User: How can a binder cover a mostly helical patch where greasy methionine, isoleucine and valine side chains lie among polar groups that cost energy to take out of water? My target is the YmgD protein from Rhodobacterales.

Target sequence: MLRYFSKYVVATACLFTLGGIAQADEAMDKIITTAQPFMHHSCGSVIASYGDDEAQVAEIVRLMAMVSLYNRQIDILAELPEEQDRDGLKDEFIEELEDACDDDPGMLLAGAVDLAVKETMEAFD

Starting minibinder, 87 residues: MEIEELRKMVKKLKEILKSGMNDEYDEGIKELQKEFEKFIKEYGLENDEEYKAIKIMIDGAANKDLPKNLRFIYVKALILILQELIE

Backbone model:
């Protein structure tokens, strides 16, 4: 049903450029401030609201991923220091996000993205 | 709109944030859900898009299916959005 997330998430390749190596409270507060206008969206409602704007959907997904990574204290560059080890990271994230949203399109997008981050990082341990 | 009631809700959210995810968290957030429902009904805000979004976020902070730390992110986000309504 929501398999078309892949076209939006392709633009979120900047998961590798999230610079949360040592996450400070100030960085988290800034992320929350930026993300908060979108945190009420479900998987379905973000597409209903912004589906015609691929860049906007991709940015919203990226913001939710930043919330999840910072909240979980995950530093992708520290965990996967070799660039080639990160090549499959995006594809796994897209698959996990699509699975979560297909199972429950009414779930909060932040929750679906957080589950996708968790499952992706577990696969890449 | 009744700004004083919004200030009371912000104060309650800040108290919840300082206390942490303890046994009283679930009771506190459920009380806030009820207070917010009464507030939007009293002021006729049920169909206001911004207040509908706030209700969804309060429900997110109360959602036991979300990880504890994510629920706390919703508490922090709620403080920000309600403070903007006060100003």
């Amino acid at each position: 049903m929501l398999r078309y997330f892949s076209k939006y998430v392709v633009a979120t390749a900047c998961l590798f450029t999230l610079g949360g190596i040592a996450q400070a409270d100030e960085a988290m507060d800034k992320i929350i401030t930026t993300a908060q206008p979108f945190m009420h969206h479900s998987c379905g409602s973000v597409i209903a609201s912004y589906g015609d704007d691929e860049a906007q959907v991709a940015e919203i997904v990226r913001l939710m991923a930043m919330v999840s990574l910072y909240n979980r204290q995950i530093d992708i560059l520290a965990e996967l220091p070799e660039e080639q080890d990160r090549d499959g990271l995006k594809d796994e994230f897209i698959e996990e996000l699509e699975d979560a949203c297909d199972d429950d399109p009414g779930m909060l997008l932040a929750g679906a993205v957080d589950l996708a981050v968790k499952e992706t990082m577990e696969a890449f341990d | 709109m009744e700004i004083e009631e919004l200030r009371k809700m912000v104060k309650k959210l800040k108290e919840i944030l300082k206390s942490g995810m303890n046994d009283e968290y679930d009771e506190g957030i459920k009380e806030l859900q009820k207070e917010f429902e009464k507030f939007i009904k009293e002021y006729g805000l049920e169909n206001d898009e911004e207040y509908k979004a706030i209700k969804i976020m309060i429900d997110g902070a109360a959602n036991k299916d979300l990880p504890k730390n994510l629920r706390f992110i919703y508490v922090k986000a709620l403080i920000l959005i309600l403070q903007e309504l006060i100003e």

Advisor: It has to match the nonpolar shape while leaving polar groups a partner or access to water. Here binder helix 3 lies against target M39 and H40, while helix 4 covers a surface including target I32, Q36, M39, N71 and A110. Every structure and binding effect I describe is predicted by computation, not measured.

User: Taking that as the parent sequence, what do L70M, K76D, A77M and L80V do?

Advisor: These helix 4 edits are predicted to be severely damaging. The original residues touch target I32, T33, Q36, A110 and D114, but the mutant cannot be placed reliably, so the cause is unclear.

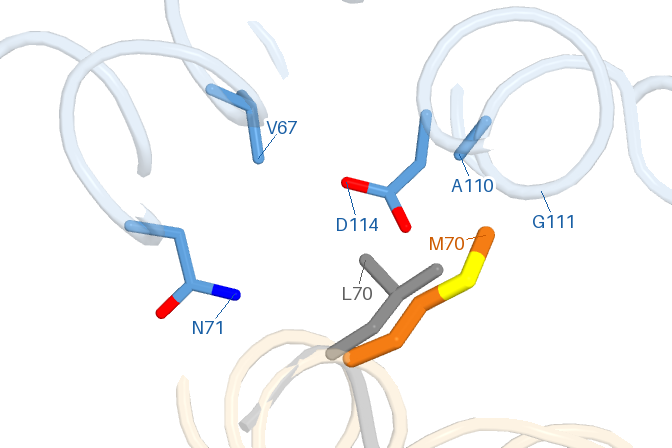
L70M overlaid on the parent's pose, with the old side chain gray, the new one orange, and target residues including A110 and D114 blue. Only one of the repeated predictions is pictured each time, with dashes for its possible hydrogen bonds; some don't hold up in repeat predictions, and the text doesn't count them.

User: What about A53L, I56V, L70I and I73L?

Advisor: The prediction is very damaging, with no dependable bound arrangement. In the parent sequence, A53 and I56 meet target H40, and I73 nestles among target M28, I32, M39, V67 and N71. All the replacements are nonpolar, which suggests that shape matters too.

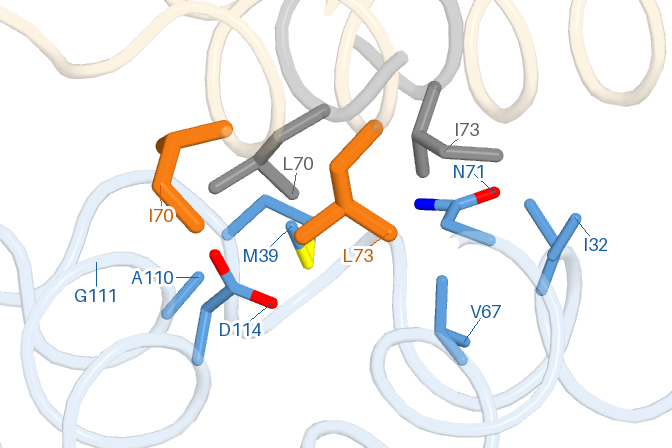
I73L and L70I with target I32, M39, V67, N71 and A110.

User: And A77M with L80A?

Advisor: This pair is predicted to be strongly damaging. Binder M77 reaches beyond target Q36 to I32 and M39, but binder A80 gives up target I32 and T33. Added bulk at one turn may not replace coverage at the next.

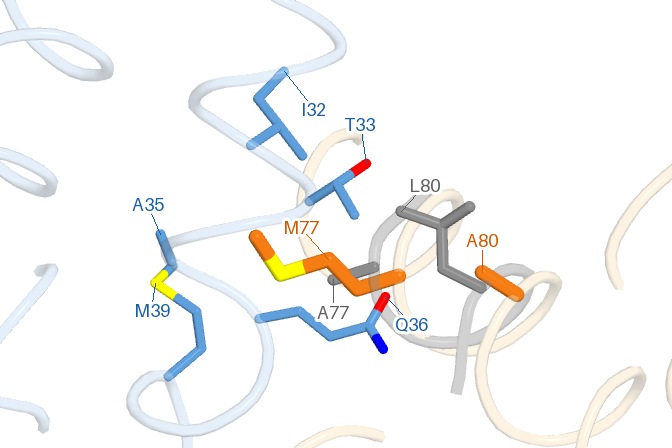
A77M and L80A with target I32, T33, Q36 and M39.

User: A53D and K76M?

Advisor: Together they are predicted to be highly damaging, and the docking becomes uncertain. A charge replaces the methyl beside target H40, and the side chain over target I32 loses its charge. Either could be responsible.

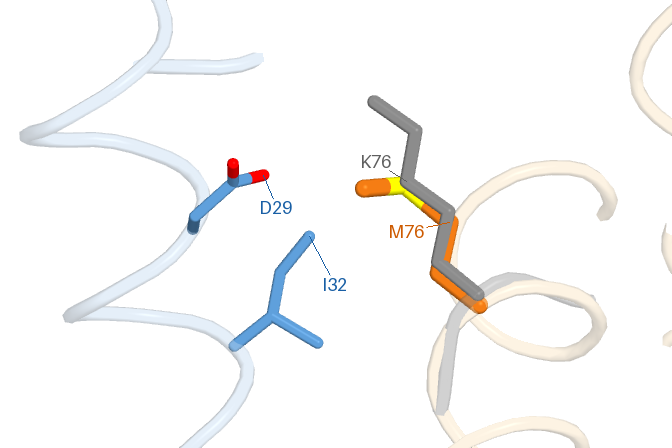
K76M overlaid on the parent's pose, with target D29 and I32.

User: How do K76E and I81R fare?

Advisor: They are predicted to be damaging. Binder R81 keeps isoleucine's contact with target Q36 and adds hydrogen bonds to that residue's backbone and to target H40. Binder E76 still touches target I32 but sits near target D29, and repulsion may outweigh the gains.

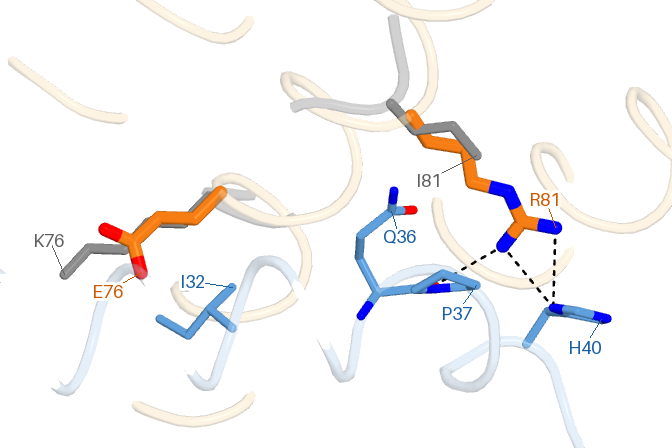
I81R and K76E with target I32, Q36, P37 and H40.

User: L66V with L80R?

Advisor: A strongly damaging effect is predicted. Binder loop position 66 only grazes the target either way. Binder R80 touches target T33 and Q36 but leaves I32, plausibly sacrificing a useful nonpolar contact.

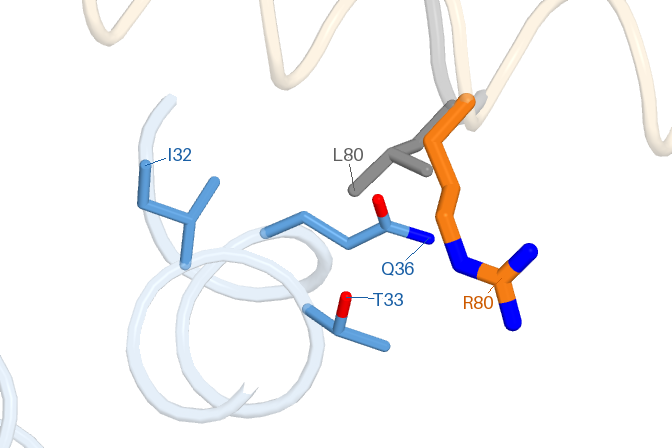
L80R with target I32, T33 and Q36.

User: What happens with Y74L and E84D?

Advisor: That mutant is predicted to be severely damaging. Binder Y74 hydrogen-bonds to the backbone of target M39 and rests against target M39, L108 and A110. Leucine, shorter and without a hydroxyl, keeps only the M39 packing. Binder E84 merely brushes target Q36, so losing tyrosine is the likelier cause, though it is not isolated.

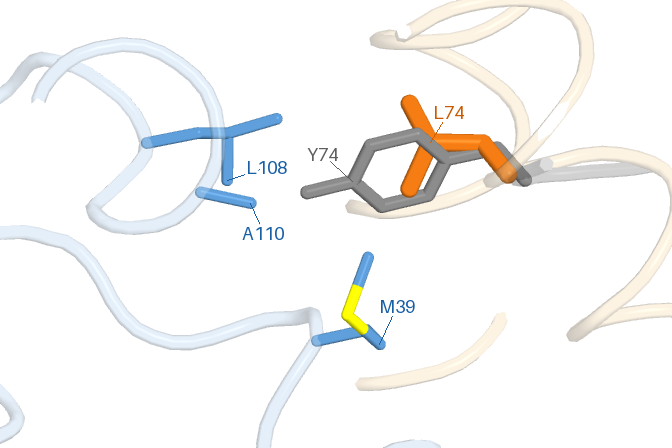
Y74L with target M39, L108 and A110.

User: K76H and E84P?

Advisor: These are predicted to be very damaging. The contacts explain little, since binder H76 still meets target I32 and position 84 has little to lose. Proline may disturb the end of helix 4.

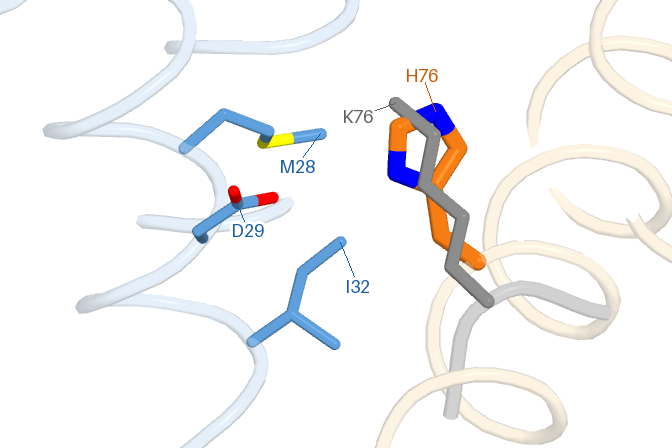
K76H with target M28, D29 and I32.

User: I73V plus A77E?

Advisor: The computed effect is highly damaging. Of isoleucine's partners, binder V73 retains only target V67. Binder E77 extends from target Q36 to I32 and M39, possibly paying to bring a charge against nonpolar surface.

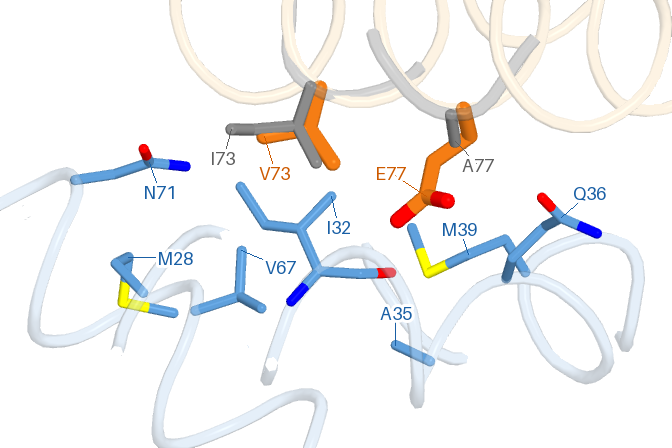
I73V and A77E with target I32, Q36, M39 and V67.

User: What of I73R, Y74D, A77G and E84Q?

Advisor: The set is predicted to be severely damaging, and no trustworthy complex emerges. Charges replace the side chains covering target M39, and glycine tends to loosen helices. Both may contribute.

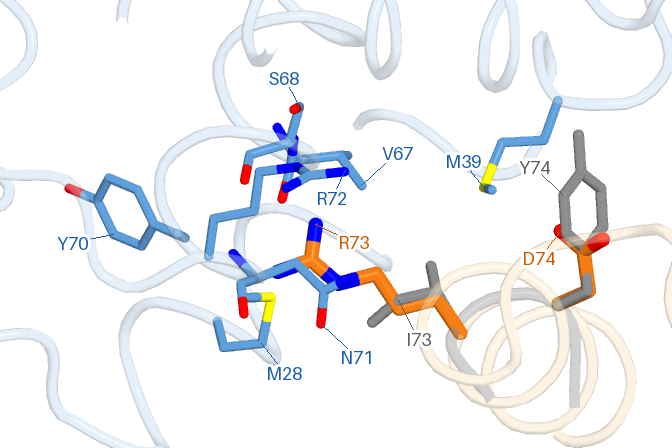
I73R and Y74D overlaid on the parent's pose, with target M39, V67 and N71.

User: I56S, L66M, P67D and I73Y?

Advisor: They are predicted to be strongly damaging. Binder S56 hydrogen-bonds to the backbone of target H40, binder M66 settles against target L108, and binder D67 forms a salt bridge with target R72. However, D67 also approaches the negative target D114, and binder Y73 loses target M28, V67 and N71, perhaps because its ring fits poorly.

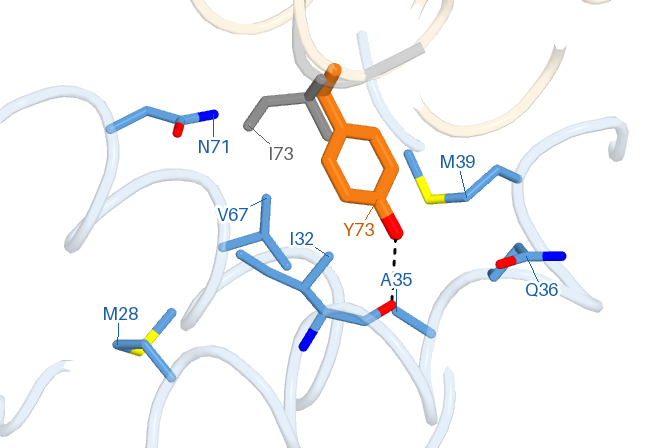
I73Y with target M28, I32, M39, V67 and N71.

User: How about L66T, Y74M, A77T and E84N?

Advisor: The prediction is very damaging, with the binder's placement unresolved. Methionine cannot donate tyrosine's hydrogen bond to target M39, and threonine might crowd target Q36, but these effects cannot be separated.

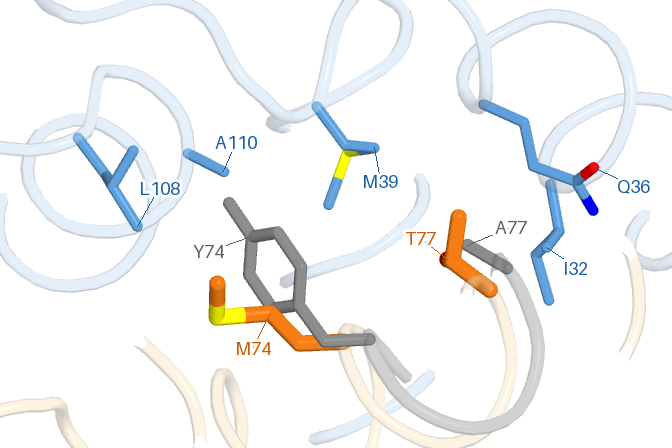
Y74M and A77T with target Q36, M39, L108 and A110.

User: L70Y and L80I?

Advisor: This combination is predicted to be highly damaging. Binder Y70 adds target V67 and S68 to leucine's contacts, yet binder N69 loses its backbone hydrogen bond to target N71, and binder I80 touches target T33 without I32. The larger ring may displace the helix.

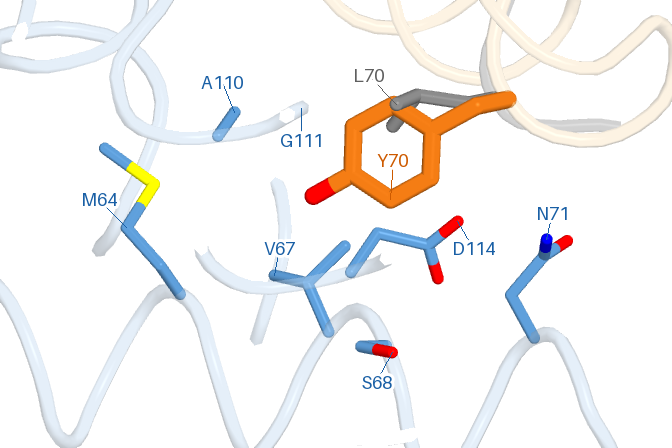
L70Y with target V67, S68, A110 and D114.

User: F72R and L80I?

Advisor: This combination is predicted to be advantageous, and it becomes the parent sequence. Binder I80 keeps leucine's contacts with target I32 and T33, while binder position 72 has no lasting target contact before or after, so the contacts don't explain the gain. Binder L70 loses target D114, suggesting that contact is dispensable. Since L80I appears in both this mutant and the previous one, L70Y is the likelier source of the earlier damage.

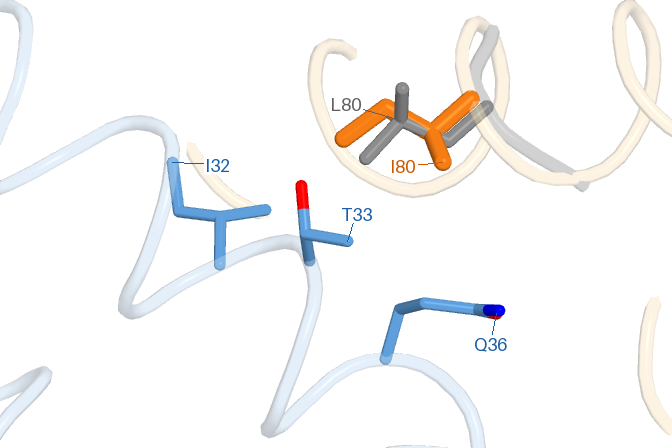
L80I with target I32, T33 and Q36.

User: What do M57L and N69H do?

Advisor: A severely damaging effect is predicted. Binder L57 still meets target M39 and H40. Binder H69 lies against target N71 and R72 but lacks the earlier backbone hydrogen bond to N71. These modest shifts don't readily explain so large a drop.

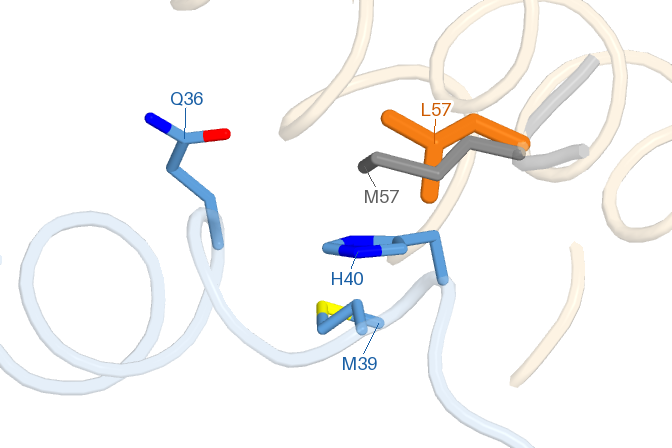
M57L with target Q36, M39 and H40.

User: And A53P, N69E, I73T and I81A?

Advisor: They are predicted to be advantageous, and all four join the parent sequence. Binder T73 keeps target I32 and M39, trades M28 for V67, and hydrogen-bonds to target N71. Its methyl and hydroxyl seem suited to this mixed surface, although no edit can be credited alone. Binder E69 touches target N71 without the old backbone bond, while binder P53 and A81 stay against target H40 and Q36, respectively.

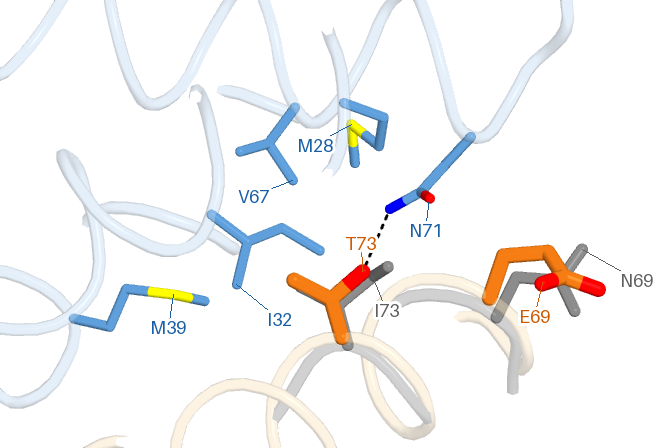
I73T and N69E with target I32, M39, V67 and N71.

User: M57I, E69D, T73I and A81S?

Advisor: These are predicted to be strongly damaging. Binder I57 keeps target H40, and binder S81 gains a hydrogen bond to target Q36. But binder I73 cannot make threonine's hydrogen bond to target N71, which the shorter binder D69 scarcely reaches. A poorer match to that amide is a plausible cause.

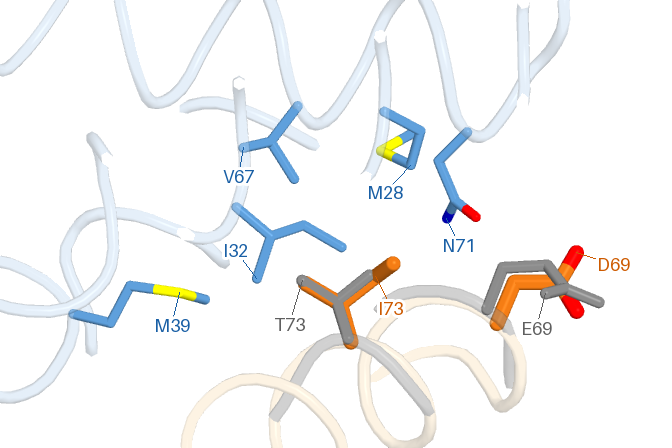
T73I and E69D with target I32, M39, V67 and N71.

User: Which design comes out best overall?

Advisor: The one carrying A53P, N69E, F72R, I73T, L80I and I81A. It is predicted to improve on the start, and its interface is modelled with confidence.

Final sequence: MEIEELRKMVKKLKEILKSGMNDEYDEGIKELQKEFEKFIKEYGLENDEEYKPIKIMIDGAANKDLPKELRRTYVKALIIALQELIE

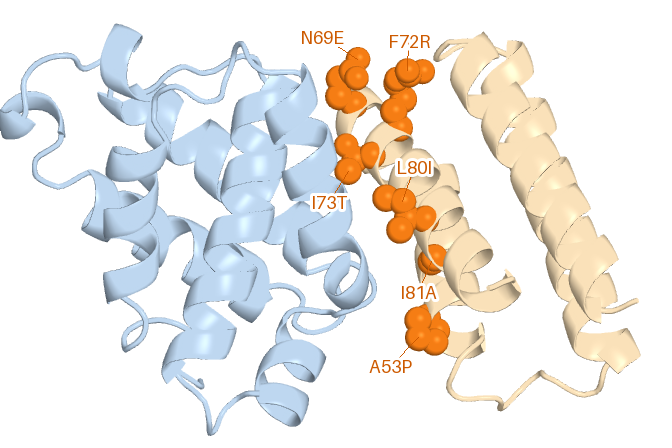
The whole final complex, with the target pale blue, the binder pale orange, and side chains that differ from the start as orange spheres.

User: So what does this target want from a binder?

Advisor: The predictions favor an interface carried by helix 4, centered on side chains that both pack and hydrogen-bond. Threonine at binder position 73 touches target I32, M39 and V67 while bonding to target N71. Tyrosine at 74 covers target L108 and A110 while bonding to the backbone of target M39.

Around these, they favor glutamate at 69 reaching target N71, leucine at 70 on target A110, lysine at 76 and isoleucine at 80 over target I32, and small alanines at 77 and 81 beside target Q36. On binder helix 3, P53, I56 and M57 surround target H40.

They disfavor acids at binder position 76, near target D29, as well as aromatic rings at 70 or 73, larger residues at 77, alanine or arginine at 80, and replacing Y74. Every mutant combines edits, so these preferences are inferences, and several show that extra contacts alone need not improve predicted binding.